# Reading binder substitutions against CutA

The target is the divalent cation tolerance protein CutA from Polyangium.

Target sequence: MGHRGHQHEYLLGKQGHGRDPQDREVTEYLLVHVTTRSAEEAEALGTAAVARRLAASAQVEAITTTHYRWKGALHAHPEHRVTLVSRAGLWDEIVAFVRATHSYELPQIVATPIAVGLPEFFAWIDENTGTSGGAP

Starting binder sequence: QIKYREAELDDDDKLISIKRAKIDGKTYWFFLFENKNGQKLLLIIEYDKETKRAEVIGVKLEE

Backbone model:
Amino acid sequence: MGHRGHQHEYLLGKQGHGRDPQDREVTEYLLVHVTTRSAEEAEALGTAAVARRLAASAQVEAITTTHYRWKGALHAHPEHRVTLVSRAGLWDEIVAFVRATHSYELPQIVATPIAVGLPEFFAWIDENTGTSGGAP
Amino acid sequence: QIKYREAELDDDDKLISIKRAKIDGKTYWFFLFENKNGQKLLLIIEYDKETKRAEVIGVKLEE
């Protein structure tokens, strides 16, 4: 299924499956994970994403070591991660913003659905993302 | 003369440019946006390397 990968389907189960109009209520909220080289970049990304209503909140954490293969070589170094608490409807905008800001040639941008949460928490996400405030 | 006033950003404001500057030992990030009305909005973020924290210090609308 197109953009709803296996993780979305697995976490949602049969609830709102596929093209059922009711499926969207459970898949509407995401944790978007972005890995950066530095704390400064993670902090700037998170702060800006919240300020422009792409995320309701941003969590920044250090990654002691990322081990990976790139262009035929093995690498290891510390990194940072910012996790944006947001909505699926903002995915394309978040990706575009991260690509414009990120220093990596191929940034790690992935998301996991929030399978369950307090209704008040979801309402808070809605209140703080996407919706125009009408500011002049 | 260019004048600025406090404003808020929206998710559909278009990112135009990003600049960094070091001023008095702190790093500043300037995100320039354009809203639906064609007005420019400047997001100013200060980063303090000692605390490893960022803070929005202003969102300015160009009048």
């Amino acid at each position: 299924m197109g953009h709803r990968g296996h993780q979305h389907e697995y976490l949602l189960g049969k609830q709102g499956h596929g093209r059922d109009p009711q499926d969207r209520e459970v898949t509407e909220y995401l944790l978007v994970h972005v890995t950066t080289r530095s704390a400064e970049e993670a902090e700037a990304l998170g702060t800006a994403a919240v300020a422009r209503r792409l995320a309701a909140s941003a969590q920044v954490e250090a990654i002691t070591t990322t081990h990976y293969r790139w262009k035929g070589a093995l690498h290891a170094h510390p990194e940072h991660r910012v996790t944006l608490v947001s909505r699926a409807g903002l995915w394309d905008e978040i990706v575009a913003f991260v690509r414009a800001t990120h220093s990596y040639e191929l940034p790690q941008i992935v998301a996991t659905p929030i399978a369950v949460g307090l209704p008040e928490f979801f309402a808070w996400i809605d209140e703080n993302t996407g919706t125009s405030g009408g500011a002049p | 003369q260019i004048k600025y006033r406090e404003a808020e950003l929206d998710d559909d404001d278009k990112l135009i440019s990003i600049k960094r500057a070091k001023i008095d030992g702190k790093t500043y990030w300037f995100f320039l946006f354009e809203n639906k009305n064609g007005q420019k909005l400047l997001l100013i973020i200060e980063y303090d390397k000692e605390t490893k924290r960022a803070e929005v210090i202003g969102v300015k609308l160009e009048e």

All structures and outcomes here come from computed predictions, not from measurements of binding.

## Variant 1: L61Y

Problem: Binder L61, on the fourth strand, makes no consistent contact with the target. What does tyrosine do here?

Solution: Predicted affinity is lower, so the starting binder remains the parent sequence. The variant cannot be placed reliably on the target, and the contacts do not explain why.

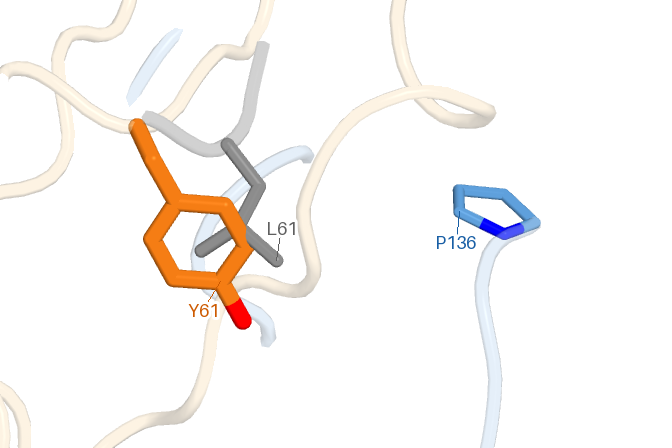
Close-up of L61Y and target P136, with the old side chain in gray, the new one in orange and the target in blue. In every panel, a dashed line is a polar contact in that particular model; the discussion ignores those that don't recur across predictions.

## Variant 2: R53Y

Problem: Binder R53, also on the fourth strand, just grazes target E43. How does tyrosine compare?

Solution: The variant is predicted to bind more weakly and is dropped. Its position on the target is uncertain. Arginine's positive charge may suit the acidic E43 even with so little direct contact.

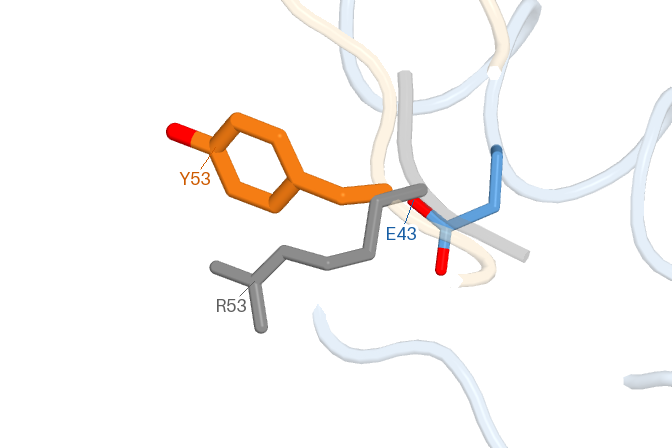
Binder substitution R53Y with target E43.

## Variant 3: A7L and D10N

Problem: Binder A7, in the helix, has no regular target contact. Loop residue D10 rests against target T131 and hydrogen-bonds to both the backbone and side chain of S132. What follows from leucine at 7 and asparagine at 10?

Solution: Predicted affinity is higher, and both substitutions enter the parent sequence. Binder L7 has no regular contact either, while N10 keeps target T131 and the bond to the S132 backbone but loses the side-chain bond. A neutral amide may suit this loop, or leucine may stabilize the helix; their effects cannot be separated.

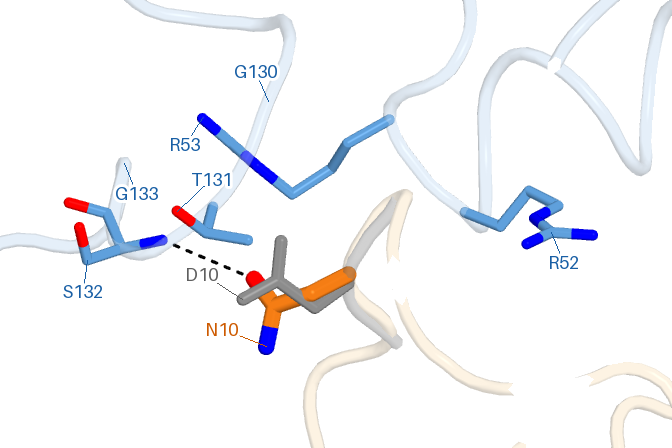
Binder substitution D10N with target R52, T131 and S132.

## Variant 4: E8S and L9I

Problem: In the binder loop, E8 has no lasting target contact, while L9 lies against target A51 and R52. How do serine and isoleucine fare?

Solution: The pair is predicted to bind much more weakly and is discarded. No dependable binding arrangement emerges. Isoleucine branches closer to the backbone than leucine and may fit this spot poorly, though E8S could also contribute.

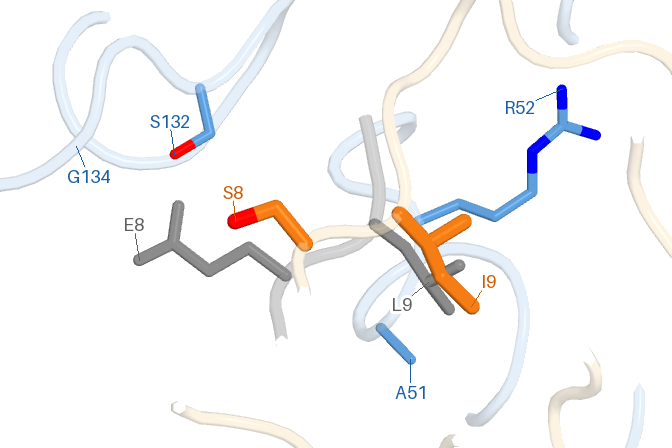
Binder substitutions E8S and L9I with target A51, R52 and S132.

## Variant 5: Y47H and R53F

Problem: Binder Y47, on the third strand, covers target A39, E40 and E43, and binder R53 brushes E43. What happens with histidine at 47 and phenylalanine at 53?

Solution: Predicted affinity is far lower, and the parent sequence stands. The modelled complex is too uncertain to show new contacts. A smaller ring at 47 may cover the target helix less well, and position 53 again loses its positive charge.

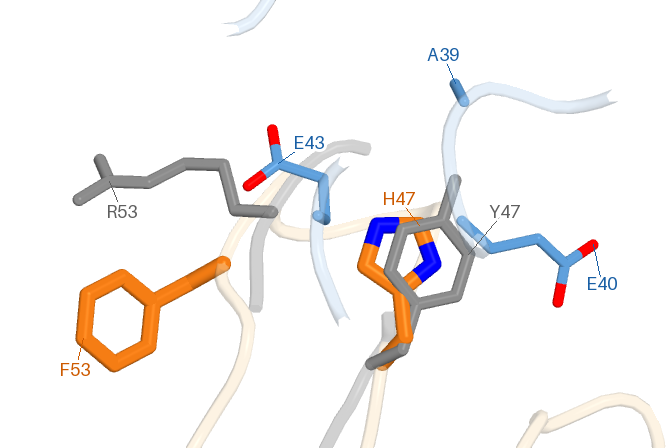
Binder substitutions Y47H and R53F with target A39, E40 and E43.

## Variant 6: L15S and L43P

Problem: Binder L15, on the first strand, meets target F97. Binder L43, on the third, sits against target A48 and A51. What is the effect of serine and proline, respectively?

Solution: This variant is predicted to bind far more weakly and is set aside. It has no trustworthy placement. Serine removes nonpolar surface, while proline lacks the backbone NH used in strand pairing, so either could be responsible.

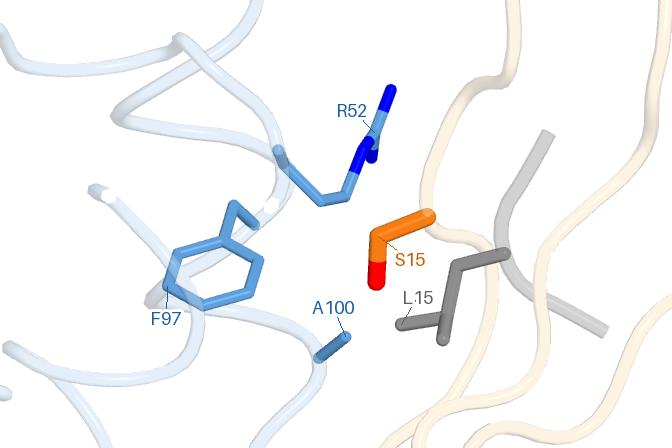
Binder substitution L15S with target R52, F97 and A100.

## Variant 7: N10Y and Y47S

Problem: Binder N10 touches target T131 and bonds to the S132 backbone, while binder Y47 spans target A39, E40 and E43. How does the design respond to tyrosine at 10 and serine at 47?

Solution: Predicted affinity is much lower, so neither is kept. The binder's position is unresolved. Serine probably cannot replace the broad ring at 47, and tyrosine may crowd the loop at 10.

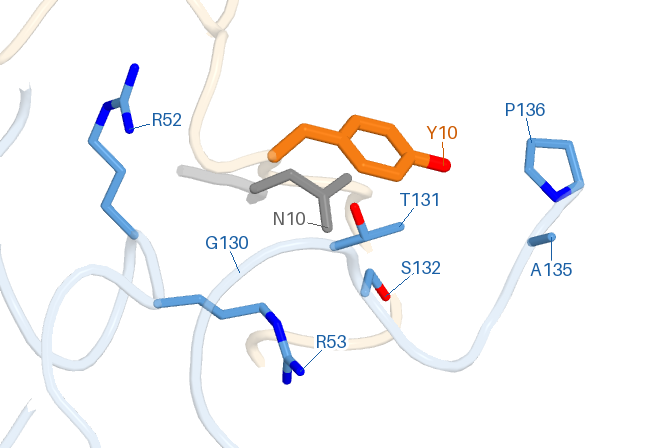
Binder substitution N10Y with target R52, T131 and S132.

## Variant 8: E55S

Problem: Binder E55, on the fourth strand, makes only glancing contact with target T47. What does serine change?

Solution: The variant is predicted to bind much more weakly, and E55 stays. Binder S55 still skims target T47, so the contacts do not account for the loss.

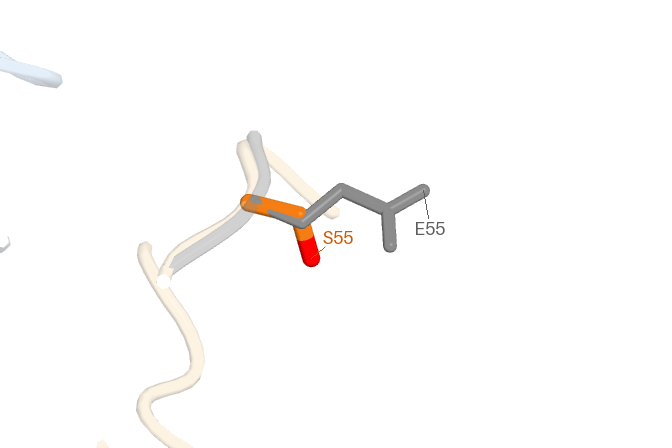
Binder substitution E55S, with no target residue close enough to be drawn.

## Variant 9: F33L and E55L

Problem: Binder F33, on the second strand, leans on target R52, and binder E55 grazes target T47. How does leucine at both positions compare?

Solution: Predicted affinity is far lower, and the pair is rejected. No reliable complex is modelled. An aromatic face may suit the target arginine better than leucine does, but replacing E55 was already costly by itself.

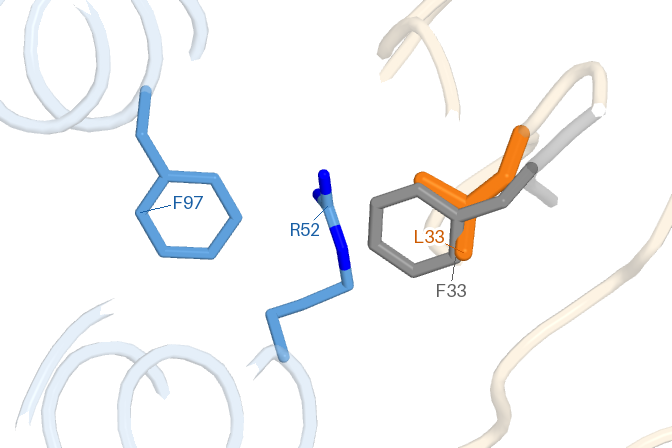
Binder substitution F33L with target R52 and F97.

## Variant 10: F33Y and E55T

Problem: Binder F33 again starts against target R52, with binder E55 at the edge of target T47. What do tyrosine and threonine do?

Solution: The combination is predicted to bind far more weakly, leaving the parent sequence unchanged. Its placement is uncertain even though the ring survives. The added hydroxyl may fit poorly, but the loss of E55, shared with variants 8 and 9, could be enough.

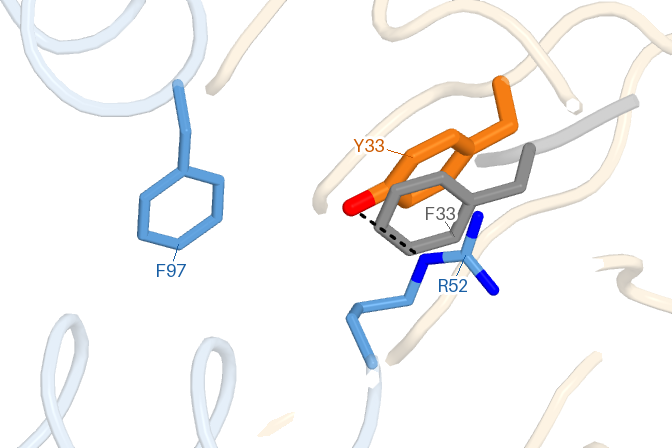
Binder substitution F33Y with target R52 and F97.

## Variant 11: N10D and L41I

Problem: Binder N10 contacts target T131 and the S132 backbone, whereas binder L41, on the third strand, has no persistent target partner. What follows from restoring aspartate at 10 and placing isoleucine at 41?

Solution: Predicted affinity is lower, and neither substitution is retained. Binder D10 bonds to the side chain of target S132 in place of asparagine's contacts, and binder I41 still has no partner. The backbone of binder D12 gains a bond to target E93, while that of binder A54 loses one to target E43. This fits a preference for asparagine at 10 without isolating it.

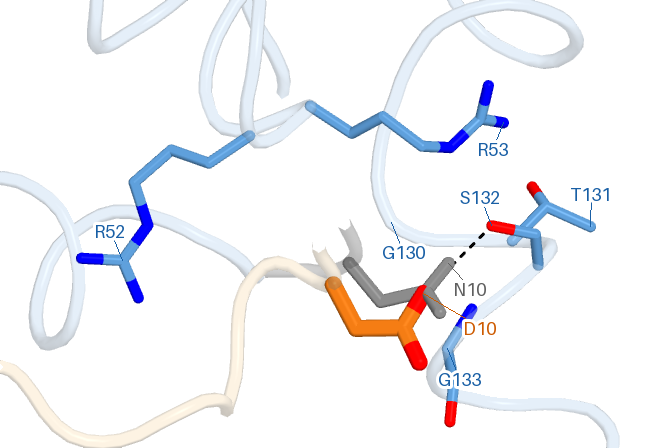
Binder substitution N10D with target R52, T131 and S132.

## Variant 12: D12F and L43I

Problem: Binder loop residue D12 lightly touches target E93 and T131, and binder L43 rests on target A48 and A51. How do phenylalanine at 12 and isoleucine at 43 fare?

Solution: The variant is predicted to bind much more weakly and is not pursued. Its binding arrangement is unclear. A large nonpolar ring may be ill suited to these polar neighbors, or isoleucine may fit the alanines less well than leucine.

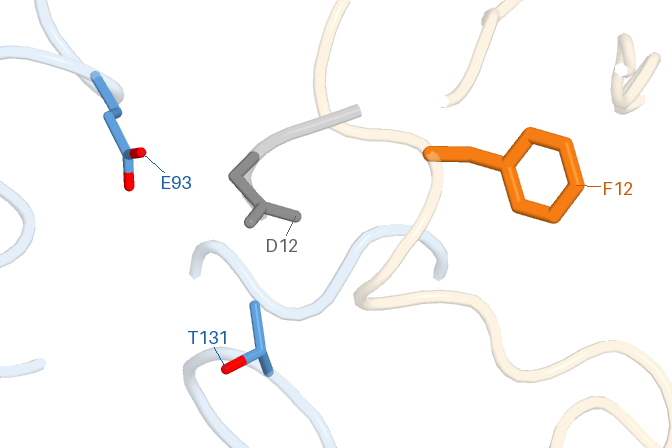
Binder substitution D12F, with the variant laid onto the earlier design's pose, beside target E93 and T131.

## Variant 13: I45M

Problem: Binder I45, on the third strand, nestles against target T47 and A48. What does methionine do here?

Solution: Predicted affinity is lower, so isoleucine remains. Binder M45 keeps target T47 but trades A48 for A44, and binder A54 loses its backbone bond to target E43. The longer, more flexible side chain may shift how the sheet sits on the helix.

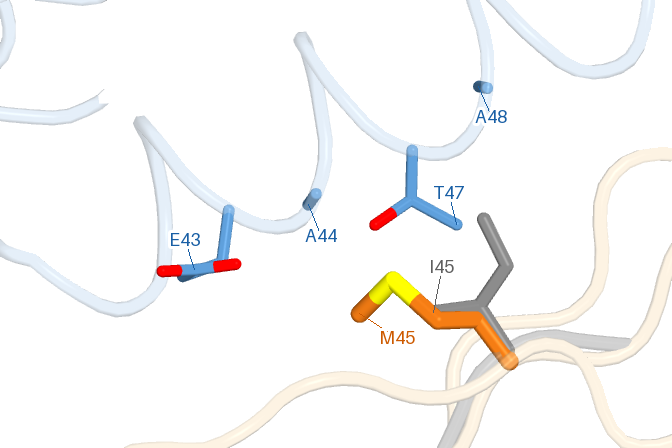
Binder substitution I45M with target E43, A44, T47 and A48.

## Variant 14: D12Q and D13E

Problem: Binder D12 brushes target E93 and T131, and the backbone of binder D13 hydrogen-bonds to target R52. What is the effect of glutamine at 12 and glutamate at 13?

Solution: The pair is predicted to bind far more weakly and is dropped. The model gives no dependable placement. Aspartates often stabilize turns, so longer side chains may disturb the loop shape that presents the backbone to target R52.

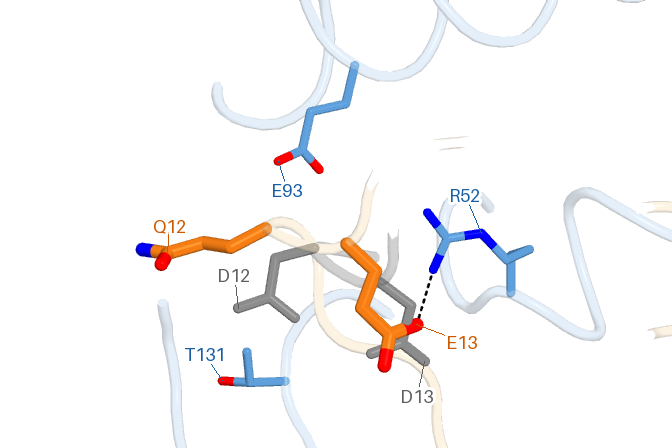
Binder substitutions D12Q and D13E with target R52, E93 and T131.

## Variant 15: W29F

Problem: Binder W29, on the second strand, lies against target E40 and A44 and hydrogen-bonds to E40. How does phenylalanine compare?

Solution: Predicted affinity is much lower, and tryptophan stays. The variant cannot be positioned with confidence. Phenylalanine is smaller and lacks the ring NH that donates the hydrogen bond, which probably explains the loss.

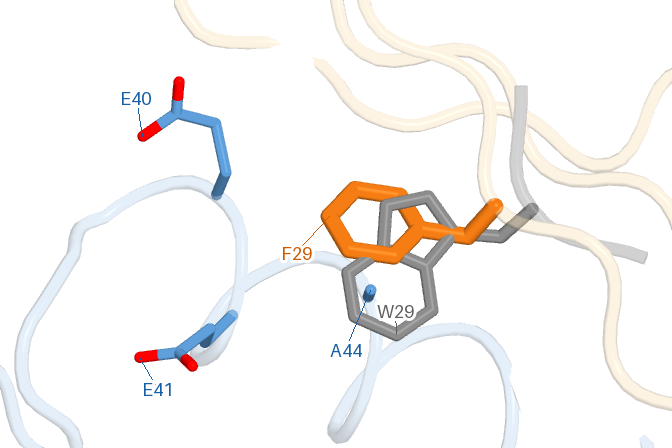
Binder substitution W29F with target E40, E41 and A44.

## Variant 16: D11F and T27I

Problem: Binder loop residue D11 bonds through its backbone to target R52, bonds to the T131 backbone, and touches L90, G130 and the like-charged E93. Binder T27, on the second strand, meets target E40. What happens with phenylalanine at 11 and isoleucine at 27?

Solution: The variant is predicted to bind more tightly and becomes the parent sequence. Binder F11 keeps the bonds to target R52, loses the bond to T131, and lies against L54, L90, E93, G130 and T131. Binder I27 still meets target E40, while binder N10 loses contact with target T131. Relief of charge repulsion is a plausible cause, though T27I may share the credit.

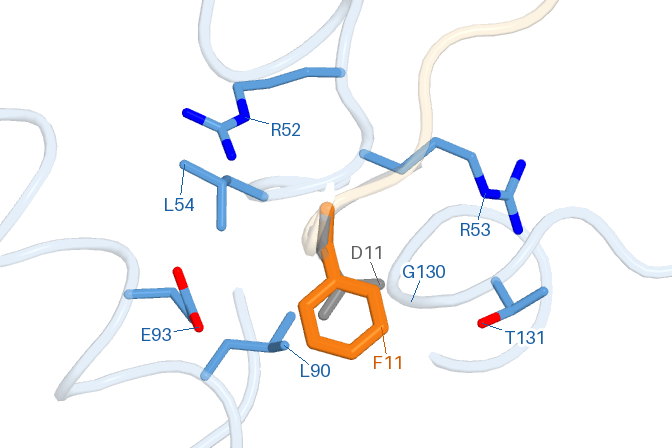
Binder substitution D11F with target R52, L54, L90, E93, G130 and T131.

## Variant 17: F11A

Problem: Binder F11 bonds through its backbone to target R52 and contacts L54, L90, E93, G130 and T131. What does alanine do in its place?

Solution: Predicted affinity is higher, and A11 joins the parent sequence. Alanine gives up most of the ring's contacts, but keeps the bonds to target R52, touches G130 and adds a backbone-to-backbone bond with it. Binder N10 regains target T131. A small, uncharged side chain apparently lets the loops fit together more closely.

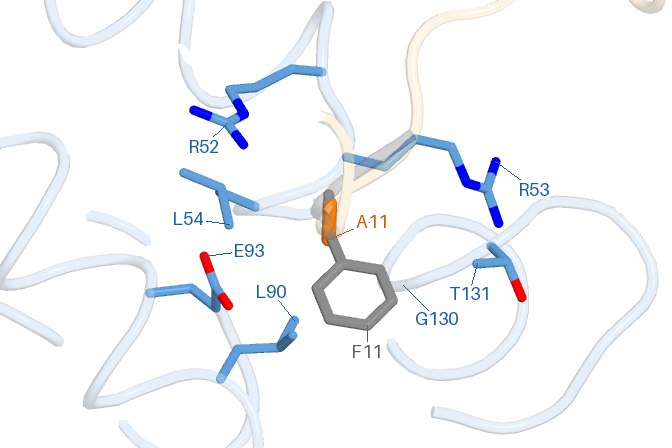
Binder substitution F11A with target R52, L54, L90, E93, G130 and T131.

## Variant 18: L15G and F33M

Problem: Binder L15 sits against target F97, and binder F33 against target R52. How do glycine at 15 and methionine at 33 fare?

Solution: The pair is predicted to bind much more weakly and is discarded. Binder G15 loses target F97 and only grazes R52, which binder M33 still contacts. Binder A11 picks up target L54 and L90 but loses its bond to the R52 side chain, and binder A54 loses its bond to target E43. Removing leucine may leave a gap and loosen the strand, although F33M could contribute.

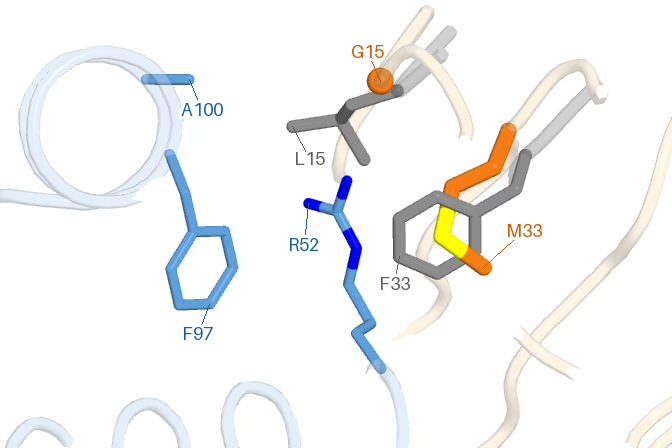
Binder substitutions L15G and F33M with target R52, F97 and A100.

## Variant 19: N10D and W29F

Problem: Binder N10 touches target T131 and bonds to the S132 backbone. Binder W29 contacts target E40 and A44 and bonds to E40. What follows from aspartate at 10 and phenylalanine at 29?

Solution: Predicted affinity is far lower, and the parent sequence is kept. Both new residues keep their surface contacts but lose the hydrogen bonds. Also lost are binder A11's bond to target G130, binder I18's contact with target A100, and binder A54's bond to target E43. Since W29F alone was very costly in variant 15, it may explain much of this result.

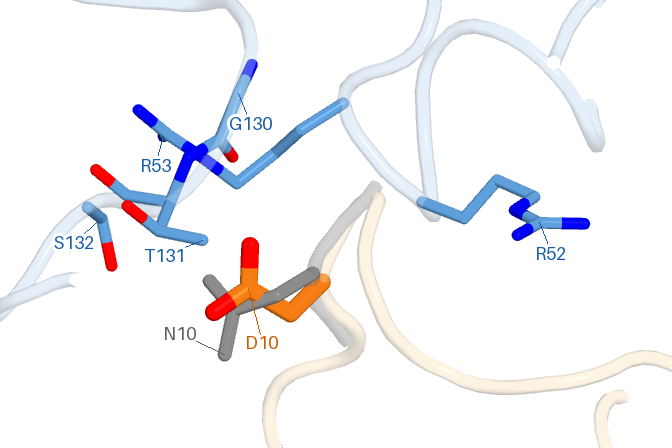
Binder substitution N10D with target R52, T131 and S132.

## The resulting design

The best design is variant 17, which carries A7L, D10N, D11A and T27I relative to the start. It is predicted to bind much more tightly than the starting binder, and its interface is modelled with confidence.

Final binder sequence: QIKYRELELNADDKLISIKRAKIDGKIYWFFLFENKNGQKLLLIIEYDKETKRAEVIGVKLEE

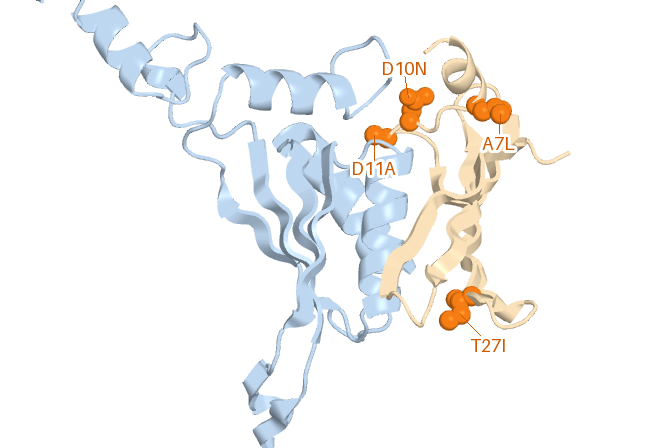
The whole final complex, with the target in pale blue, the binder in pale orange and the side chains that differ from the start as orange spheres.

## What the predictions favor against CutA

The predictions favor a sheet of nonpolar and aromatic side chains laid across the target's helices. Binder L43 and I45 cover target T47, A48 and A51, while binder L15, I18 and F31 reach target F97, A100 and T101. Binder L9 and F33 flank target R52. Of these positions, only 45 is tested alone, and there isoleucine is preferred to methionine.

Around target E40 and E43, the favored binder combines broad rings with polar partners. W29 supplies both surface and a hydrogen bond, Y47 and I27 add coverage, and R20 forms a salt bridge with target E40. The backbone bond from binder A54 to target E43 also seems worth preserving, as several variants with lower predicted affinity lose it.

In the binder loop, the predictions favor small, uncharged alanine at 11, with the backbone of positions 11 and 13 bonding to target R52. Asparagine at 10, facing target T131 and S132, also appears favorable, although it is never tested alone.

The predictions argue against losing the tryptophan at binder position 29 and, less conclusively, against shrinking L15 or Y47, lengthening D12 and D13, or placing an acid at 11 beside target E93. They also favor keeping binder R53, E55 and L61, whose replacement lowers predicted affinity despite little or no direct contact with the target.